# Nanobody designs against an Acidaminococcus HD domain-containing protein

Target, the HD domain-containing protein: MDKLVLAYEVAKKFHEGQKDRAGKPYINHVKFVSDQVLPLGEEYALVGMLHDTLEDTAMDRGTLEQLFGKTVADAVALLTHDKKVPYLDYVRQIKESGNPYAIAVKKADLRNNMDLTRLPEVTEKDRERVEKYRKAYGILSEA

Starting nanobody, numbered sequentially along the chain: QVQLQESGGGLVQPGGSLRLSCAASGTDSSWDLAGWYRQAPGKERELVASIFRTVYPAYAESVEGRFTISRDNVKNTLYLQMNSLKPEDTAMYYCRDKTSRSWGQGTQVTVSS

Folding the sequences together gives this model.
């Protein structure tokens, strides 16, 4: 089985029943992120497909590493937000890691999350969240 | 919730073979991603092998080439074929449904020189 096909099927199964902020199946979000980074290479697309599995599902790091290798598992771990860490500090940690997979995937993730046109109704809370995401994108874009 | 029951453990000489089985029951469990773990005395439980559905096995480096994970969806059973066993393989072996995070009760494997 092609590793990207496996990653999609694993992500679809583990995100089963989850919805994004627009009310659509969460698998659509992770596939979109994966598709955005696919031109950079297969391992980028694998990280994009799996980037929320450690944060939002029953998946564990040992299993990711066994199925997809250390490069993918390390990048997904960097993308996993420990809620004890303030969000922008977590984003700074990704930037300072120098991990090209985690940085590229987080930028794609942020671009998708900043798209207010996806929401059926935009609240003040949504606008505040997008402002935070714009700051995060700036951090990842620094030289 | 899935119920998992391991069997097939025992005492074996170095170089020998065992086949572990893990029978799943409890109806609508998906257990699409399943695996075998082991825990030796005084050590942490470690992942030995994983399989997605029936077609994509993966292994810890320490057992690759010696162990084979497989799955029979008709019998709803996960297997671990263990060949060329070493004393270092002595452990309690557990199966797990990684989708639901369910564990079995374990089966002891002892490789005695």
């Amino acid at each position: 089985m092609d590793k990207l096909v496996l990653a999609y099927e694993v992500a679809k199964k583990f995100h089963e029943g989850q919805k994004d902020r627009a009310g659509k199946p969460y698998i659509n979000h992770v596939k979109f992120v994966s598709d955005q980074v696919l031109p950079l290479g297969e391992e980028y697309a694998l990280v994009g497909m799996l980037h929320d599995t450690l944060e939002d599902t029953a998946m564990d790091r040992g299993t990711l590493e066994q199925l997809f290798g250390k490069t993918v598992a390390d990048a997904v771990a960097l993308l996993t937000h420990d809620k004890k860490v303030p969000y922008l500090d977590y984003v700074r940690q990704i930037k300072e890691s120098g991990n090209p997979y985690a940085i590229a995937v987080k930028k794609a993730d942020l671009r998708n999350n900043m798209d207010l046109t996806r929401l059926p109704e935009v609240t003040e809370k949504d606008r505040e969240r997008v402002e935070k995401y714009r700051k995060a994108y700036g951090i990842l874009s620094e030289a | 919730q899935v119920q998992l029951q391991e069997s097939g453990g025992g005492l074996v000489q170095p170089g020998g073979s065992l086949r572990l089985s893990c029978a799943a029951s409890g109806t609508d469990s998906s257990w699409d991603l399943a695996g075998w773990y082991r825990q030796a005395p005084g050590k942490e439980r470690e992942l030995v092998a994983s399989i997605f559905r029936t077609v994509y096995p993966a292994y810890a480096e320490s057992v690759e080439g010696r162990f084979t994970i497989s799955r029979d969806n008709v019998k709803n059973t996960l297997y671990l074929q263990m060949n060329s066993l070493k004393p270092e393989d002595t452990a309690m072996y557990y199966c797990r449904d990684k989708t639901s995070r369910s564990w079995g009760q374990g089966t002891q494997v002892t490789v005695s020189s």

All structures and changes in binding described here are computed predictions, not laboratory measurements.

## 1. Binder positions 56 and 101

The first mutant changed tyrosine 56 to methionine in CDR2 and arginine 101 to leucine in CDR3, and its predicted affinity was lower than that of the starting design. Neither nanobody could be placed reliably on the target, so contacts could not explain the drop, and neither replacement could be singled out. The starting design remained the running best.

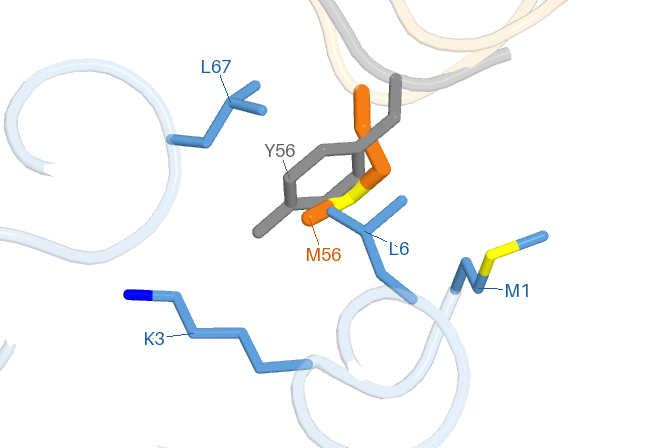
Tyrosine 56 to methionine is shown with target Met1, Lys3, Leu6 and Leu67, with the old side chain gray, the new one orange and target residues blue. Dashes in these pictures mark polar contacts in a single prediction; the discussion ignores those that don't recur across predictions.

## 2. Binder position 56

Changing tyrosine 56 to tryptophan on its own was predicted to improve binding. The nanobody now had a defined position, with Trp56 lying against Met1, Val5 and Leu6 at the target's N-terminal end. These side chains are nonpolar, and the broad indole ring probably covered them better than the smaller tyrosine ring could. This mutant became the running best.

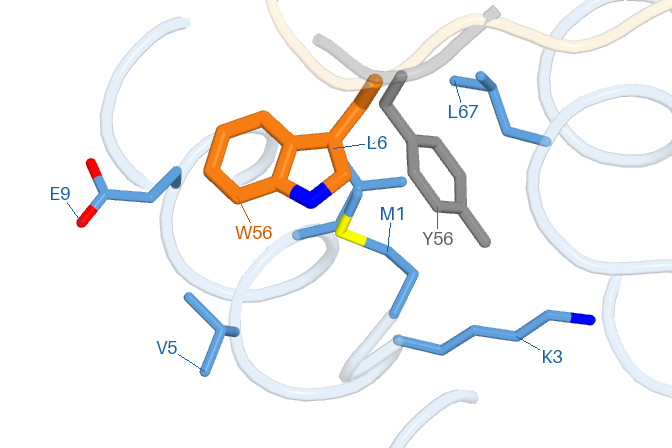
Tyrosine 56 to tryptophan is shown with target Met1, Val5, Leu6 and their neighbors.

## 3. Binder positions 30 and 101

With serine 30 to proline in CDR1 and arginine 101 to histidine in CDR3, the nanobody was less likely to bind, by the model. Ser30 had formed a hydrogen bond with target Lys13. Arg101 had rested against target Ala58 and hydrogen-bonded to the backbone of Thr57 and Ala58 in that loop.

The mutant's placement was uncertain. Proline has no hydroxyl and histidine lacks arginine's reach, so either replacement could have been responsible. Both were dropped.

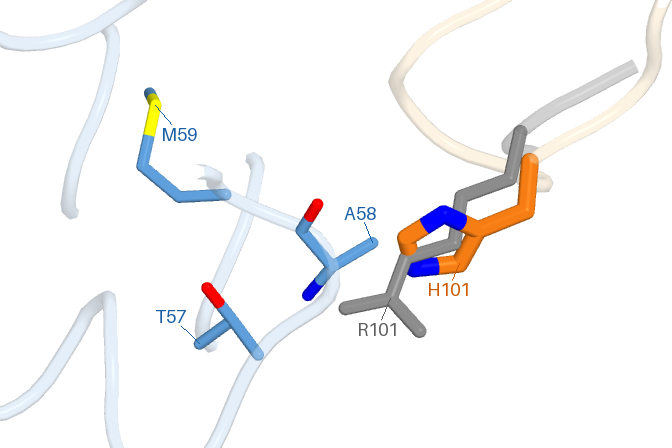
Arginine 101 to histidine is shown with target Thr57, Ala58 and Met59.

## 4. Binder position 52

Predicted affinity was much lower after the replacement of phenylalanine 52 with threonine in CDR2. The ring of Phe52 had lain along one face of a target helix, touching Leu6, Glu9, Val10 and Lys13. Even charged residues such as glutamate and lysine offer a ring some nonpolar surface along their carbon chains. Threonine was probably too small and polar to cover this stretch, and the model no longer settled on a binding mode. Phe52 stayed.

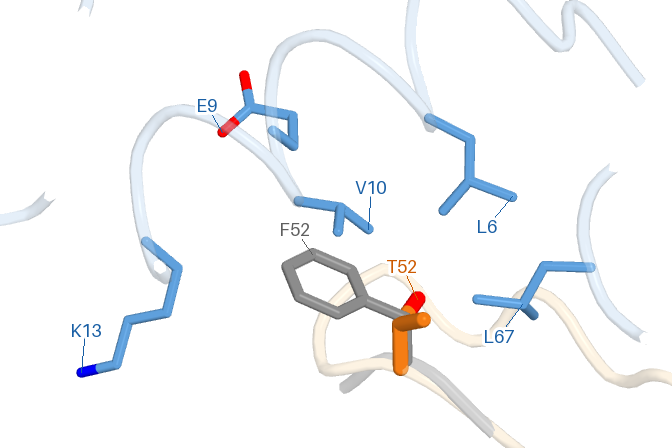
Phenylalanine 52 to threonine is shown with target Leu6, Glu9, Val10, Lys13 and Leu67, with the mutant overlaid on the earlier design's pose.

## 5. Binder position 53

Changing arginine 53 to asparagine, also in CDR2, was predicted to impair binding. Arg53 had formed a salt bridge with target Glu9, and without it the complex could not be modelled with confidence. Asparagine can make hydrogen bonds, but it is short and neutral, which likely made it a poor partner for this carboxylate. The running best was unchanged.

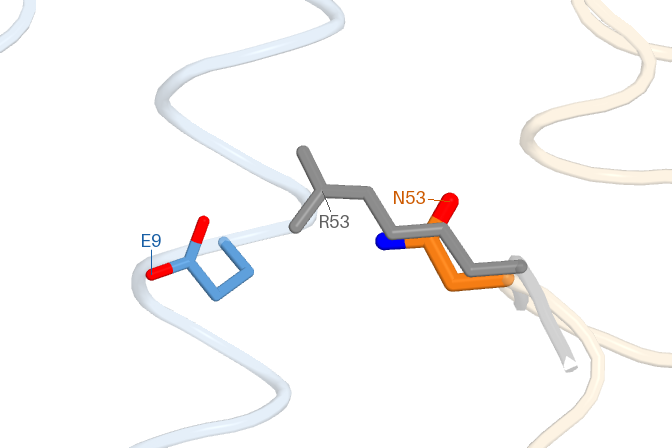
Arginine 53 to asparagine is shown with target Glu9.

## 6. Binder positions 50 and 52

This mutant combined serine 50 to tyrosine with phenylalanine 52 to glutamine, both in CDR2, and the model rated it far less likely to bind. Ser50 had hydrogen-bonded to target Gln66 through both backbone and side chain, while Phe52 had covered the helix from target Leu6 to Lys13. No dependable placement remained.

A bulky tyrosine may have crowded Gln66. However, removing the Phe52 ring had already been very costly in mutant 4, so this result said little about position 50 itself. Neither replacement was kept.

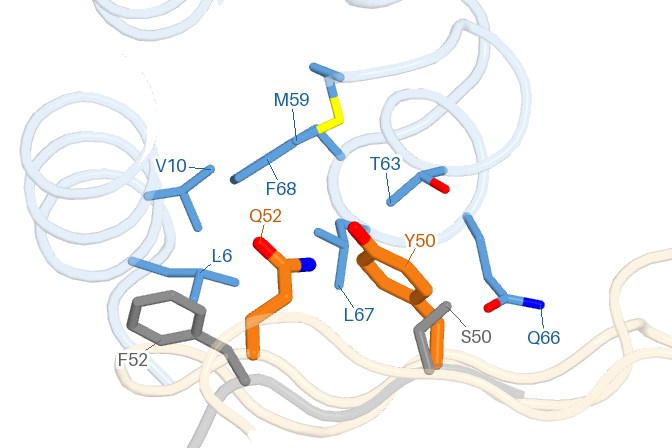
Phenylalanine 52 to glutamine and serine 50 to tyrosine are shown with target Leu6, Val10, Thr63, Gln66 and Leu67, with the mutant overlaid on the earlier design's pose.

## 7. Binder positions 56 and 99

Returning tryptophan 56 to tyrosine while changing threonine 99 to isoleucine in CDR3 left predicted affinity about the same. Tyr56 still touched target Met1 and Leu6, and it lost Val5 but gained a hydrogen bond to the backbone of Asp2. Thr99 had only grazed target Lys13, Phe14 and Ala58, whereas Ile99 sat against Phe14. Binder Phe52 lost its contact with target Lys13.

This mutant differed from the starting design only by Ile99, yet it matched the Trp56 design. That suggested that a nonpolar contact with Phe14 could make up for the smaller ring at 56. The running best kept Trp56 and Thr99.

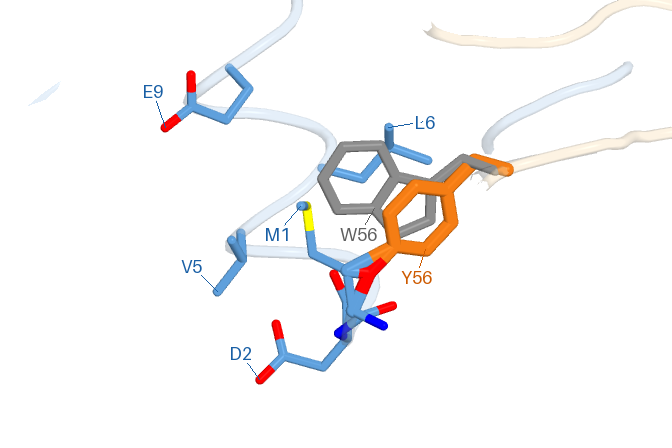
Tryptophan 56 to tyrosine is shown with target Met1, Asp2, Val5, Leu6 and Glu9.

## 8. Binder position 53

Arginine 53 to valine was predicted to impair binding severely. The salt bridge to target Glu9 was again removed, and the nanobody's position became uncertain. Valine offers neither a charge nor a hydrogen-bonding side chain, which may be why it fared even worse than asparagine. Arg53 was retained.

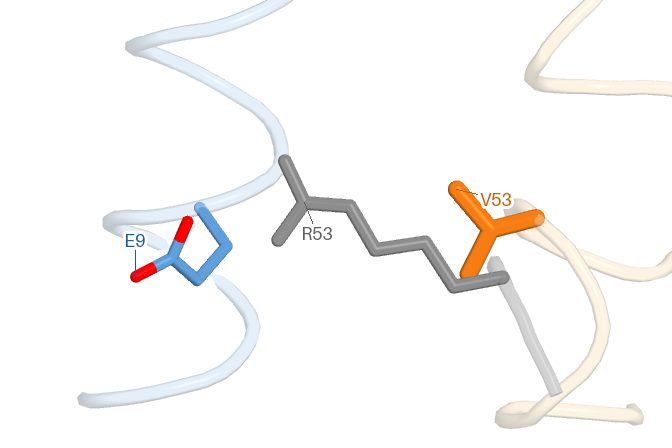
Arginine 53 to valine is shown with target Glu9.

## 9. Binder position 99

With threonine 99 to tyrosine as its only replacement, the next mutant had much lower predicted affinity. Thr99 had made only glancing contact with target Lys13, Phe14 and Ala58, so there was little to lose, yet the model could not place the mutant reliably. Since isoleucine had been accommodated here, the long, rigid tyrosine was plausibly too large for the space. It was not carried forward.

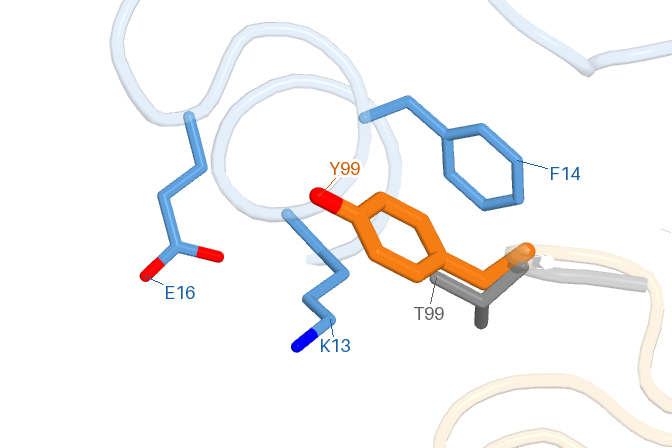
Threonine 99 to tyrosine is shown with target Lys13, Phe14 and Glu16.

## 10. Binder position 33

Changing leucine 33 to glutamine in CDR1 made the nanobody much less likely to bind, by the model. Leu33 had nestled against target Phe14, Thr63 and Leu67, linking two helices across a largely nonpolar patch. Glutamine is similar in size, but burying its amide costs hydrogen bonds to water. That probably explains why no clear binding mode survived. The running best kept Leu33.

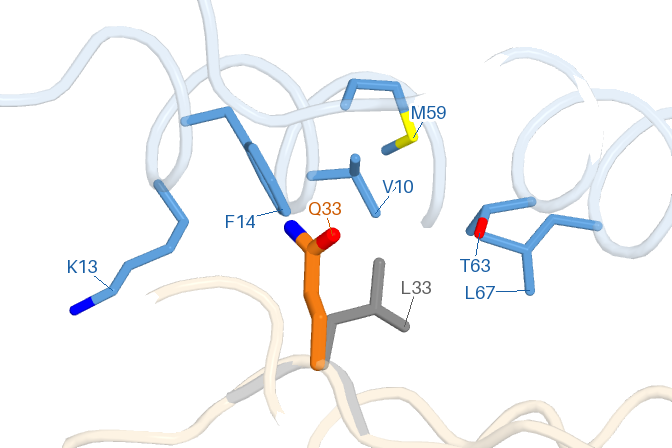
Leucine 33 to glutamine is shown with target Phe14, Thr63, Leu67 and their neighbors, with the mutant overlaid on the earlier design's pose.

## 11. Binder position 98

Predicted affinity was higher when lysine 98 was changed to glutamine in CDR3. Lys98 had leaned against target Thr63 and hydrogen-bonded to it. Gln98 kept the hydrogen bond without that packing, and the binder's framework residue Leu47 came into contact with Thr63.

A neutral amide may suit this hydroxyl because it can hydrogen-bond without bringing a charge into the interface, and the shorter side chain may have let the framework settle closer. Carrying Trp56 and Gln98, this mutant became the running best.

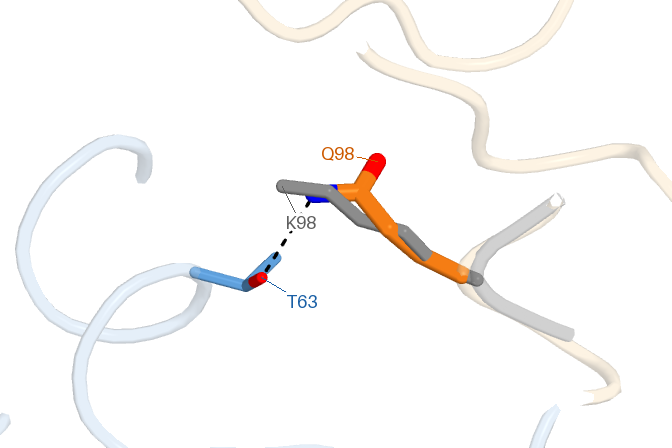
Lysine 98 to glutamine is shown with target Thr63.

## 12. Binder position 32

The replacement of aspartate 32 with threonine in CDR1 was predicted to impair binding sharply. Asp32 had both touched target Lys13 and formed a salt bridge with it. Thr32 kept the contact but could not pair with the charge. Binder Val48 gained a backbone hydrogen bond to target Gln66, which did not make up the difference. The lost negative charge was the likeliest cause, and Asp32 stayed.

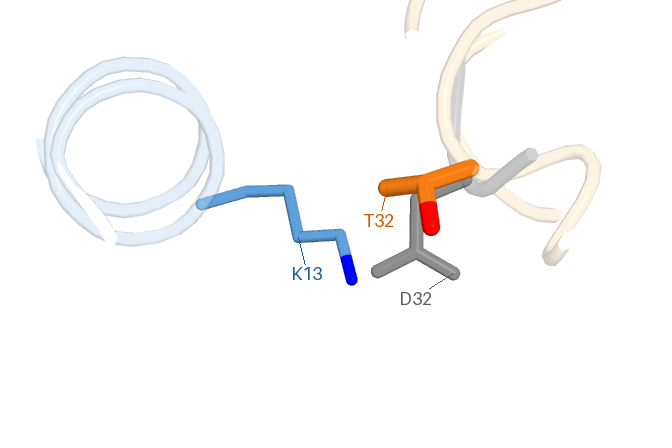
Aspartate 32 to threonine is shown with target Lys13.

## 13. Binder positions 33 and 58

A mutant carrying leucine 33 to tyrosine in CDR1 and alanine 58 to glycine in CDR2 had far lower predicted affinity. Leu33 had occupied the patch formed by target Phe14, Thr63 and Leu67, and the binder's Ala58 had touched target Gln66 and Leu67. The mutant's orientation was left unresolved.

Tyrosine may have overfilled the patch, while glycine removed a methyl group and could have loosened the backbone. Their effects could not be separated, and both were discarded.

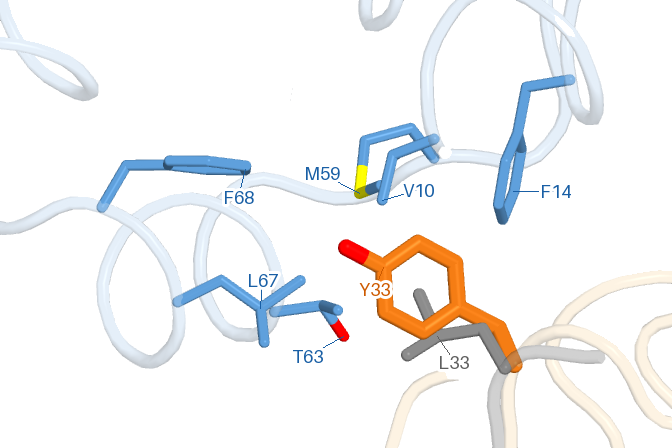
Leucine 33 to tyrosine is shown with target Phe14, Thr63, Leu67 and their neighbors, with the mutant overlaid on the earlier design's pose.

## 14. Binder position 33

Leucine 33 to glutamine was tried again, now alongside Gln98, and the mutant was far less likely to bind, by the model. This time the nanobody docked differently. In place of leucine's contacts with target Phe14, Thr63 and Leu67, Gln33 hydrogen-bonded to target Asp35 and touched Leu38. The move reinforced the inference that the original patch disfavors a polar side chain. The running best was unchanged.

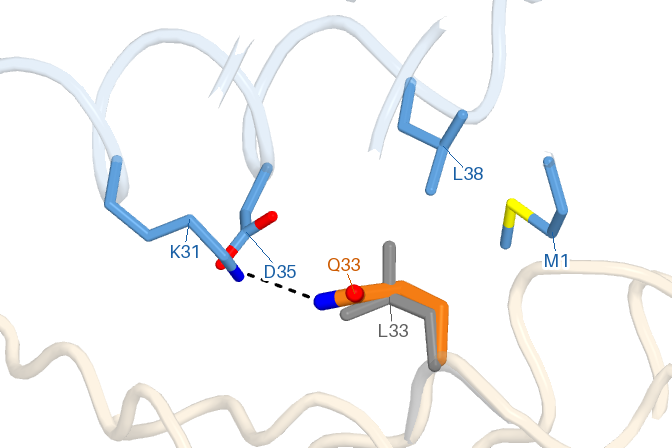
Leucine 33 to glutamine is shown with target Met1, Lys31, Asp35 and Leu38, with the old binder overlaid on the new pose.

## 15. Binder positions 59 and 99

Together, tyrosine 59 to leucine in CDR2 and threonine 99 to methionine in CDR3 were predicted to improve binding. Position 59 only brushed target Gln66, before and after. Met99 lay against target Lys13 and Phe14, which threonine had merely skimmed. Elsewhere, binder Trp56 gained contact with target Asp2, and binder Phe52 lost contact with target Lys13.

A flexible, nonpolar methionine could plausibly fit where tyrosine had not. The contacts pointed toward position 99, but neither replacement was tested alone, so the gain belonged to the pair. Both were kept.

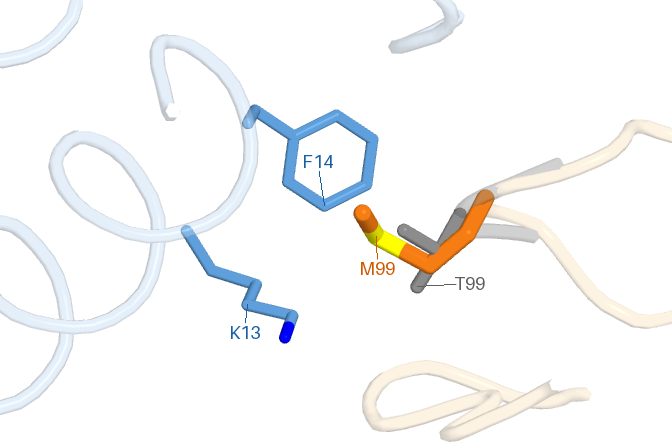
Threonine 99 to methionine is shown with target Lys13 and Phe14.

## The final design and what the predictions favor

Mutant 15 was the best design overall, carrying Trp56, Leu59, Gln98 and Met99. Its predicted affinity was much higher than that of the starting design, although the model was only moderately confident in the interface.

Final nanobody: QVQLQESGGGLVQPGGSLRLSCAASGTDSSWDLAGWYRQAPGKERELVASIFRTVWPALAESVEGRFTISRDNVKNTLYLQMNSLKPEDTAMYYCRDQMSRSWGQGTQVTVSS

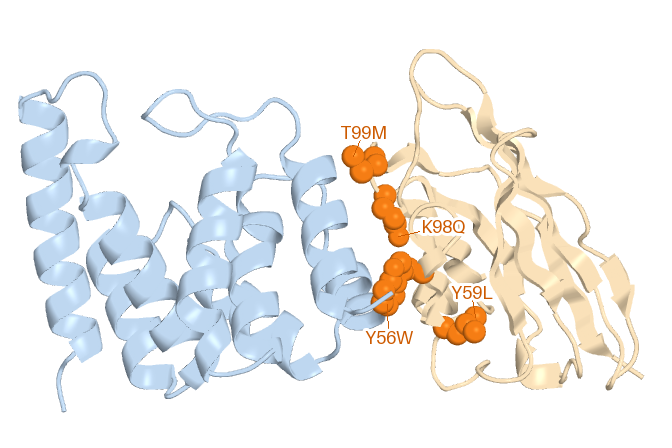
The whole final complex is shown with the target pale blue, the binder pale orange and the side chains that differ from the start as orange spheres.

The predictions favored a nonpolar center, with binder Leu33 against target Phe14, Thr63 and Leu67, and the ring of binder Phe52 against target Leu6, Glu9 and Val10. Beside it, they favored a large aromatic at binder position 56 over target Met1 and Leu6. A nonpolar, nonaromatic residue at binder position 99, such as methionine or isoleucine, appeared to suit target Phe14.

Among polar contacts, the model preferred binder Arg53 opposite target Glu9, and neutral Gln98 opposite target Thr63. It also preferred binder Asp32 beside target Lys13, though the final structure showed packing there without the earlier salt bridge.

Other contacts persisted but were never tested individually. Binder Ser30 and Ser50 hydrogen-bonded to target Lys13 and Gln66, respectively, and binder Leu47 and Ala58 both touched target Gln66. Binder Arg96 paired with target Asp60, and binder Arg101 reached the backbone of target Ala58.

The changes to avoid, according to the predictions, were polar replacements at binder positions 33 and 52, loss of the charge at 32 or 53, and a bulky aromatic such as tyrosine at 99.